The binder covered a surface of an AsnC family transcriptional regulator from Actinomycetes where a β-strand, open to backbone pairing, ran beside a helical face bearing hydrophobic side chains. All structures and outcomes described here were computed from a structural model, and although plausible, they remain untested predictions.

Target sequence: MDSLDRAIIDHLRRNAHLTNTELAELVGLTPSPCLRRVRRLENEGIILGYHAHIAPVALHRGFEVHVDLELADQTKQTIRVFEAALIAYDEVVEARRMFGAPDYQALVAVTDLPAYEHFLTEHLTALPGLGRLQSRFPMKTIKTDTPSTPPTTRH

Starting minibinder sequence: MLELTRYDEETGEILERQIIESNKASDISIMFRILQEFREKYKGANISAKLTLDPTSPEYLESR

Predicted complex (target, then binder):
Amino acid sequence: MDSLDRAIIDHLRRNAHLTNTELAELVGLTPSPCLRRVRRLENEGIILGYHAHIAPVALHRGFEVHVDLELADQTKQTIRVFEAALIAYDEVVEARRMFGAPDYQALVAVTDLPAYEHFLTEHLTALPGLGRLQSRFPMKTIKTDTPSTPPTTRH
Amino acid sequence: MLELTRYDEETGEILERQIIESNKASDISIMFRILQEFREKYKGANISAKLTLDPTSPEYLESR
């Protein structure tokens, strides 16, 4: 991956709505070699896809809770069953297995606090193989992975 | 168990701390009501909230 590939990636990360002609101009290429590079980056699995960033409120996901989860035991069967059940919920927007405690960290996104209470009581506490869980409620979000207003930043 | 804390914004010292010591499933709704009231009362302040449950415990299972 060379400097032109990195420049293409950097521009697309900030604005995937760019036309190929616009992208080519930004990185100093003509359209044909730019398109070939983009296609290669896609085929090599470096560019995984293109998606809109949607405001979480519009998806009824404006209320986020960080959930630490500990397994009742560390057997392969428990791990497999637990992970399959956890990732099946659309409300679980991120989940990671950790080295050390807690065993897992998840991010749950729902409409509001009552919706989280419902999700917790009906679904999280019923996860197979779950031992203990801890919900931590963010008071303020100071930075996210979402870019700011696209037409007024980074360009 | 529900733990609620409010901090002094200048010193970081704890100004208020509430602990509801319960792992009963039947207490979840009241703990969420207390949590919601705390968040509303101190909206914009430096607060934290943590809810811990062990659904495998006898206390939880018996209160379901």

Below, F63 and all residues numbered above 64 belong to the target, and the rest belong to the binder. In the starting design, the binder's third strand paired with the target strand through backbone hydrogen bonds from A49 to F137, L51 to S135 and L53 to L133. On the binder's first helix, F32 sat among L113, Y116, E117, L120 and F137. Beyond the strand, loop residue P55 and second-helix residue Y60 both met T125.

S29→Y + F32→W + L51→T was predicted to be strongly damaging relative to the starting design. Y29 reached L113, P114 and E117, while W32 gained target F63 but lost Y116, E117 and L120. Nearby, L35 and Q36 came away from L113, suggesting that the larger rings had shifted the helix. T51 kept the backbone bond to S135.

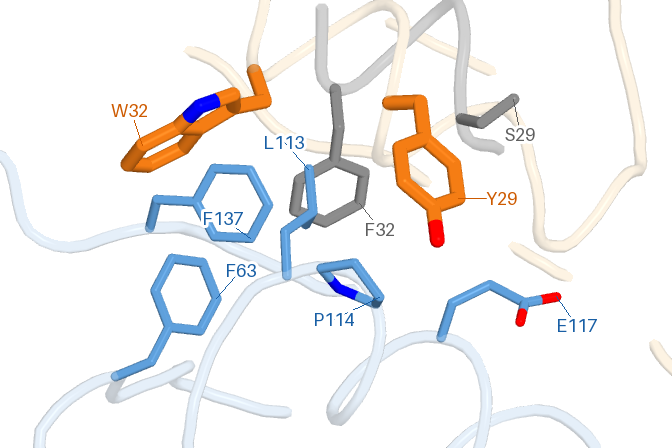
F32→W and S29→Y near target F63, L113, E117 and F137, with the old binder overlaid on the new pose, old side chains gray, new ones orange and target residues blue. The close-ups each come from a single predicted structure, whose polar contacts are dashed; only those that persist from model to model count as bonds in the text.

L35→I + A49→Q was predicted to be tolerated, without benefit. On the helix, I35 lay against L113 and F137 as leucine had. Q49 preserved both the packing and the backbone bond with F137, consistent with strand pairing that needs only main-chain atoms.

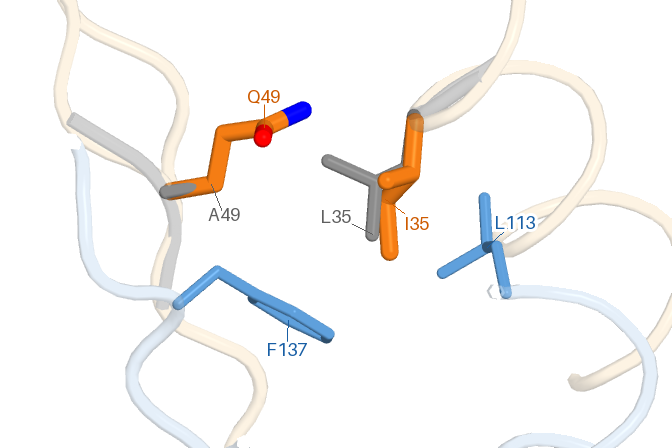
A49→Q and L35→I with target L113 and F137.

F32→Y + L35→W gave a far poorer predicted binder. The original residues had shared L113 and F137, but the variant could not be placed reliably on the target, so its contacts could not be read. Enlarging both neighbours may have overcrowded this face of the helix.

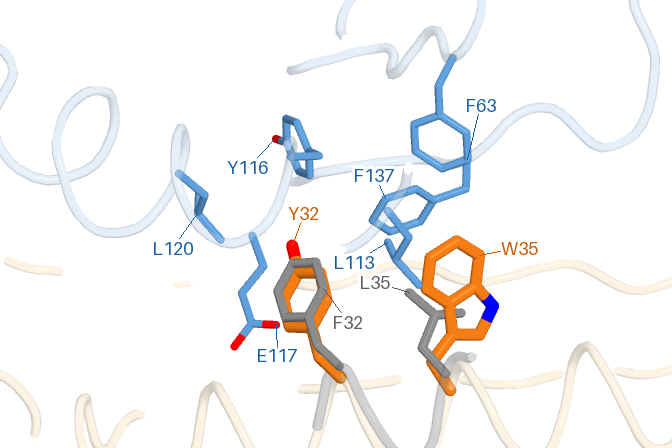
F32→Y and L35→W with target F63, L113, Y116, E117, L120 and F137.

With N46→Q + L53→F + D54→E, the modelled interaction was essentially unchanged. Q46 and E54 turned marginal approaches into packing against M139 and R132, respectively, while F53 retained leucine's contact with L120 and backbone bond to L133. The added packing brought no evident gain, and the starting design was kept.

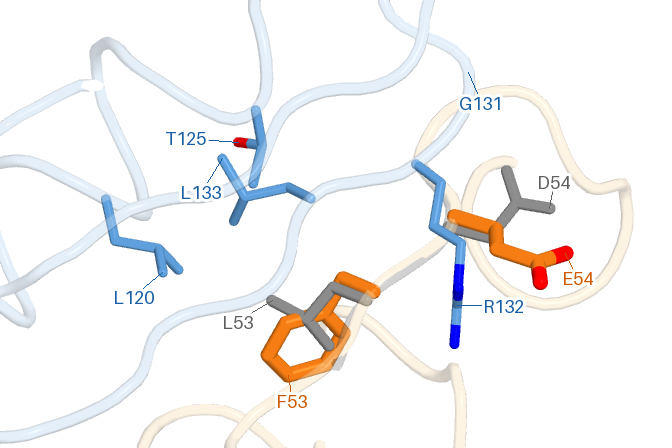
L53→F and D54→E with target L120, R132 and L133.

I47→W + L53→Y + P55→H was predicted to destabilize the complex. H55 left L133 for L130, G131 and R132 and formed a backbone bond to G131. However, Y53 lost L120, and Y60 lost both its hydrogen bond and its packing with T125. These losses may have outweighed the gains in the loop. W47, like isoleucine, only grazed M139.

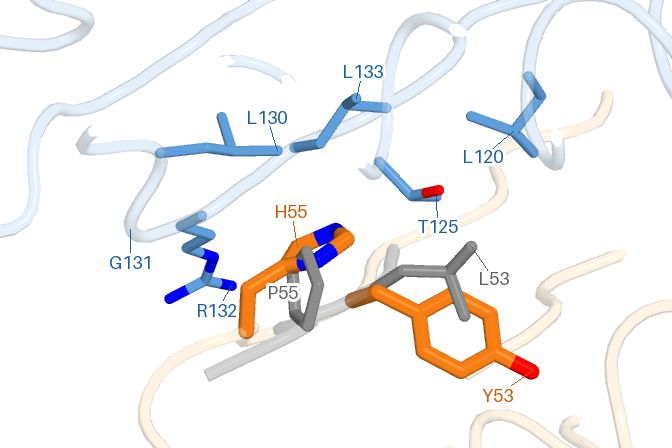
P55→H and L53→Y with target L120, T125 and L130 through L133.

T56→S + Y60→W was predicted to be harmless but no improvement. The smaller S56 loosened the loop's contact with G131. W60 gave up the hydrogen bond to T125 but still rested against it, suggesting that packing mattered more there than the tyrosine hydroxyl.

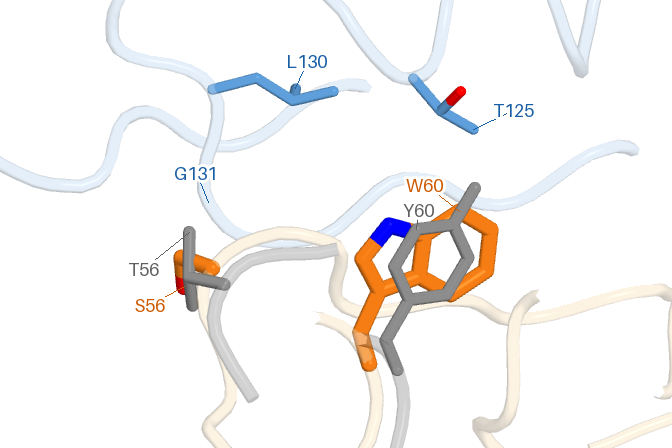
Y60→W and T56→S with target T125, L130 and G131.

The modelled interaction got weaker with I28→L + A49→P + L51→F. Proline has no amide hydrogen to donate, and P49 lost the backbone bond to F137. Along the same strand, K50 left R136 and T52 lost its hydrogen bond to Q134, while on the helix L28 drew back from T121. F51 gained packing with L120, L133 and S135, which apparently did not compensate for the disturbed strand.

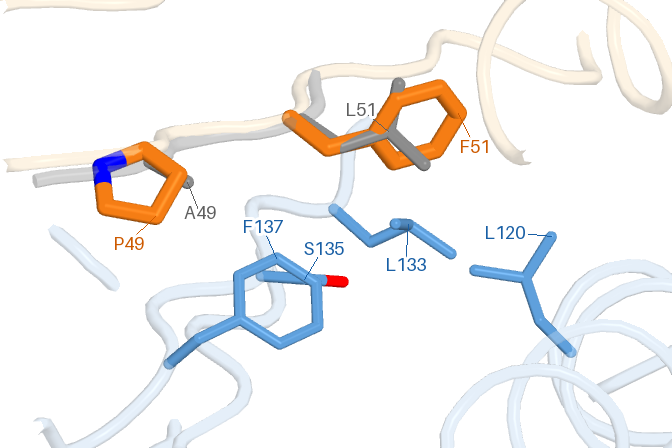
L51→F and A49→P with target L120, L133, S135 and F137.

K50→V + P55→V was predicted to be advantageous, and this variant became the best design so far. V50 kept lysine's contacts with Q134 and R136, using a side chain well suited to β-strands. V55 stayed on T125, exchanged L133 for L130 and G131, and added a backbone bond to G131. Removing proline plausibly freed an amide to extend the strand pairing. Histidine had made the same bond in a poorer variant, however, and neither valine was tested alone.

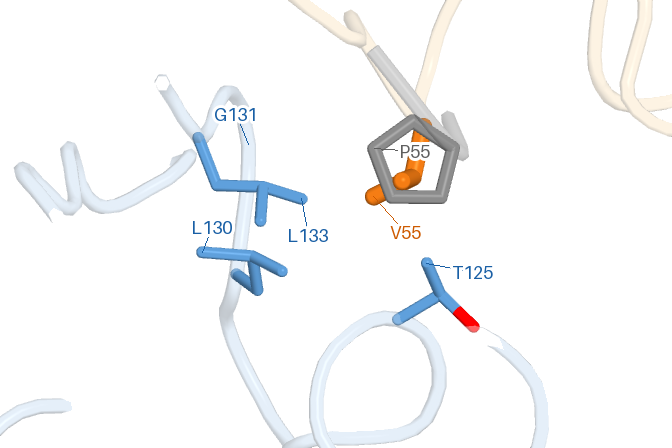
P55→V with target T125, L130, G131 and L133.

On this new background, T56→G + E62→N was predicted to be neutral and was not carried forward. G56 replaced threonine's packing against G131 with a backbone bond, and D54 formed a salt bridge with R132. Position 62 had no lasting target contact before or after. The contacts did not explain the lack of benefit.

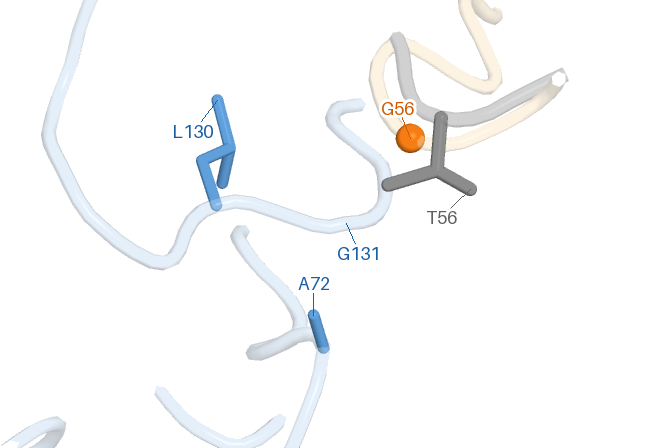
T56→G with target A72, L130 and G131.

S29→R + D54→E was neither a better nor a poorer predicted binder. Both positions had previously only brushed the target, and now R29 formed a salt bridge with E117 and E54 with R132, while T56 slipped off G131. Surface charge pairs often repay little more than the cost of shedding water, which may have applied here.

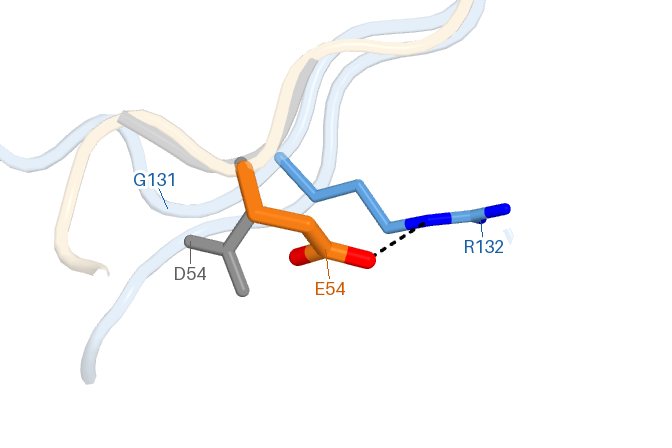
D54→E with target G131 and R132.

I47→A + Y60→R was predicted to be very harmful. Position 47 remained at the fringe of M139, whereas R60 lost tyrosine's hydrogen bond and scarcely reached T125. A flexible, charged chain was probably a poor substitute for the ring, although shortening I47 could also have undermined the binder's own fold.

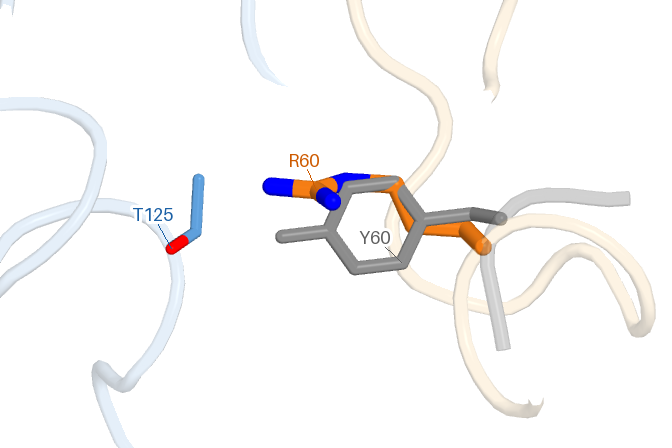
Y60→R with target T125.

I28→H + F32→Y + L51→F made the modelled interaction much weaker. H28 lost isoleucine's close contact with T121, but Y32 retained all of phenylalanine's partners and F51 added L120 and L133. The contacts alone did not account for so large a decline. Burial of the Y32 hydroxyl, or crowding between the new rings around L120, may have contributed.

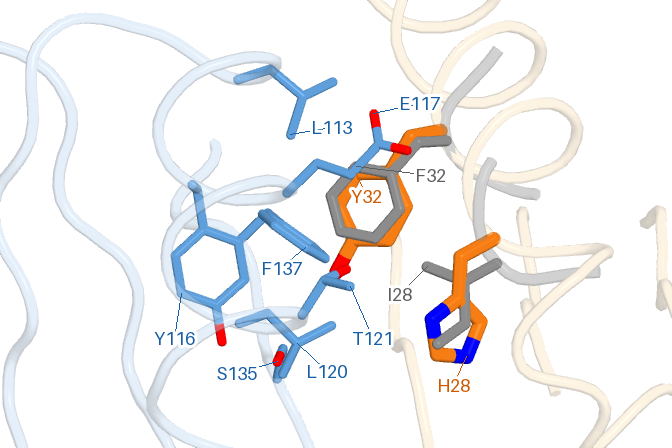
F32→Y and I28→H with target L113, Y116, E117, L120, T121 and F137.

D54→N + T56→L + Y60→F was predicted to be tolerated, with no net gain. N54 stayed as loosely associated with G131 and R132 as aspartate had been, and L56 reached A72 as well as G131. F60 lay against T125 without a hydrogen bond, again suggesting that the hydroxyl was dispensable.

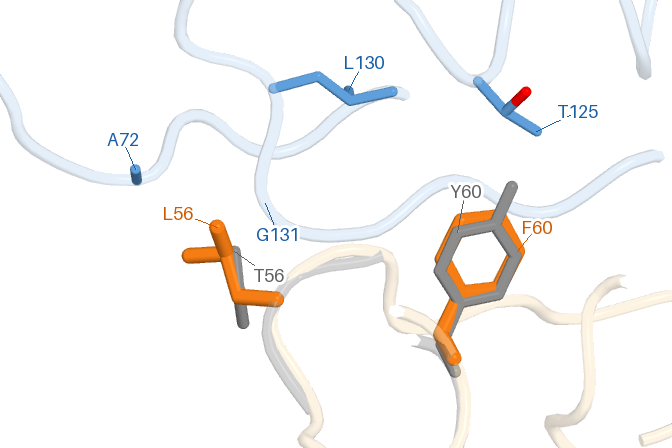
T56→L and Y60→F with target A72, T125, L130 and G131.

S29→P + Y60→F left the predicted stability of the complex about the same. P29, like serine, only skirted E117, and its place early in the helix may have made proline acceptable. F60 again preserved the packing against T125.

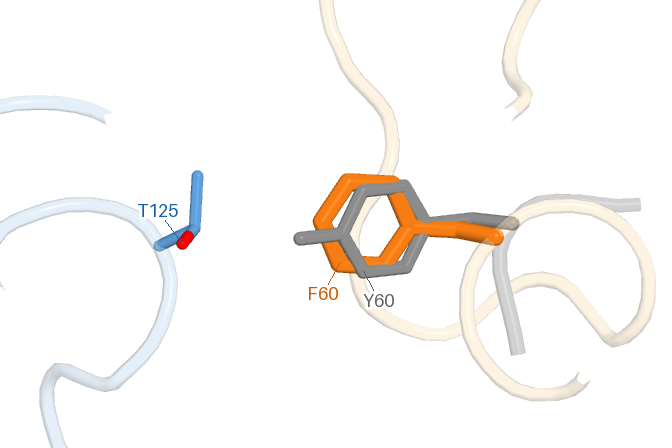
Y60→F with target T125.

Q36→A + N46→D + T56→G was predicted to stabilize the complex, and all three mutations joined the best design so far. A36 largely withdrew from L113, while loop residue D46 settled against M139, where asparagine had made no lasting contact. G56 traded packing for a backbone bond to G131, and D54 gained a salt bridge with R132. Both features had also appeared in the neutral T56→G + E62→N variant, so the benefit could not be assigned to glycine alone.

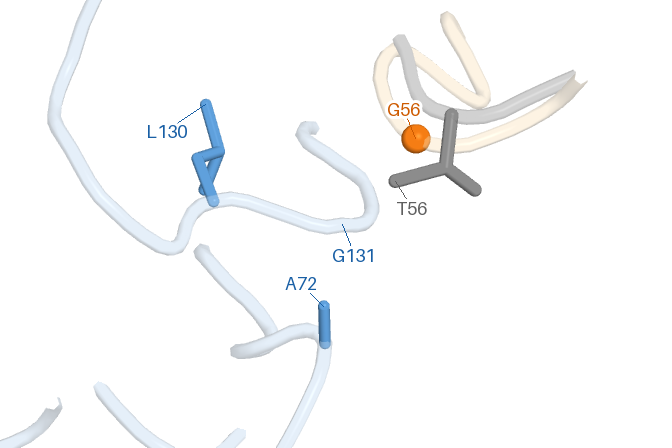
T56→G with target A72, L130 and G131.

Added to that design, E21→D + S29→P + Y60→F was predicted to be harmless but not helpful. Loop position 21 made no persistent target contact, and P29 remained marginal to E117. F60 rested on T125 as tyrosine had, and a new hydrogen bond from binder R64 to the T125 backbone brought no evident advantage.

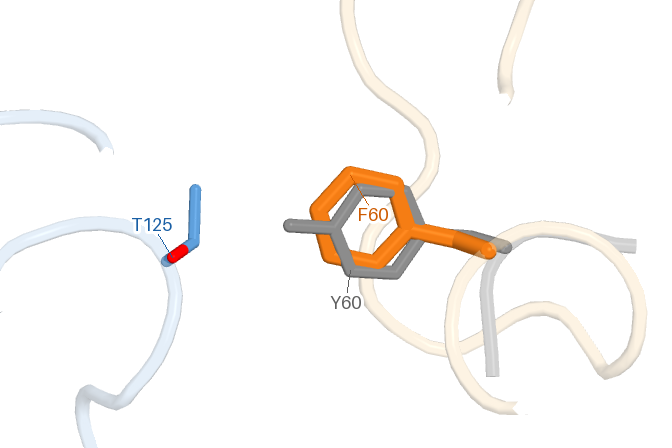
Y60→F beside target T125.

The best design overall carried Q36→A + N46→D + K50→V + P55→V + T56→G. It was a better predicted binder than the starting design, and its interface was modelled with confidence.

Final minibinder sequence: MLELTRYDEETGEILERQIIESNKASDISIMFRILAEFREKYKGADISAVLTLDVGSPEYLESR

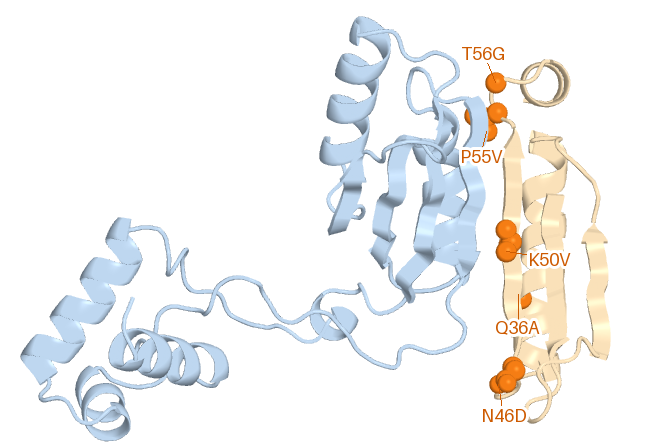
The whole final complex, with the target pale blue, the binder pale orange and side chains that differ from the start as orange spheres.

Taken together, the predictions favored a binder strand paired with target F137, S135 and L133 through positions 49, 51 and 53, with backbone bonding continued to G131 by valine at 55 and glycine at 56. Along this stretch, the favored design placed D46 against M139, V50 against Q134 and R136, T52 in a hydrogen bond with Q134, and D54 in a salt bridge with R132. On the helices, the predictions favored phenylalanine at 32, an aliphatic residue at 35 against L113 and F137, and an aromatic ring at 60 against T125, while R39 remained against target F63.

Changes to avoid, each seen only alongside other mutations, included tyrosine or tryptophan at 32, tryptophan at 35, proline at 49 and arginine at 60. Every variant that replaced I28, I47 or L51 was also a poorer predicted binder. Extra surface salt bridges or peripheral packing did not reliably strengthen the modelled interaction.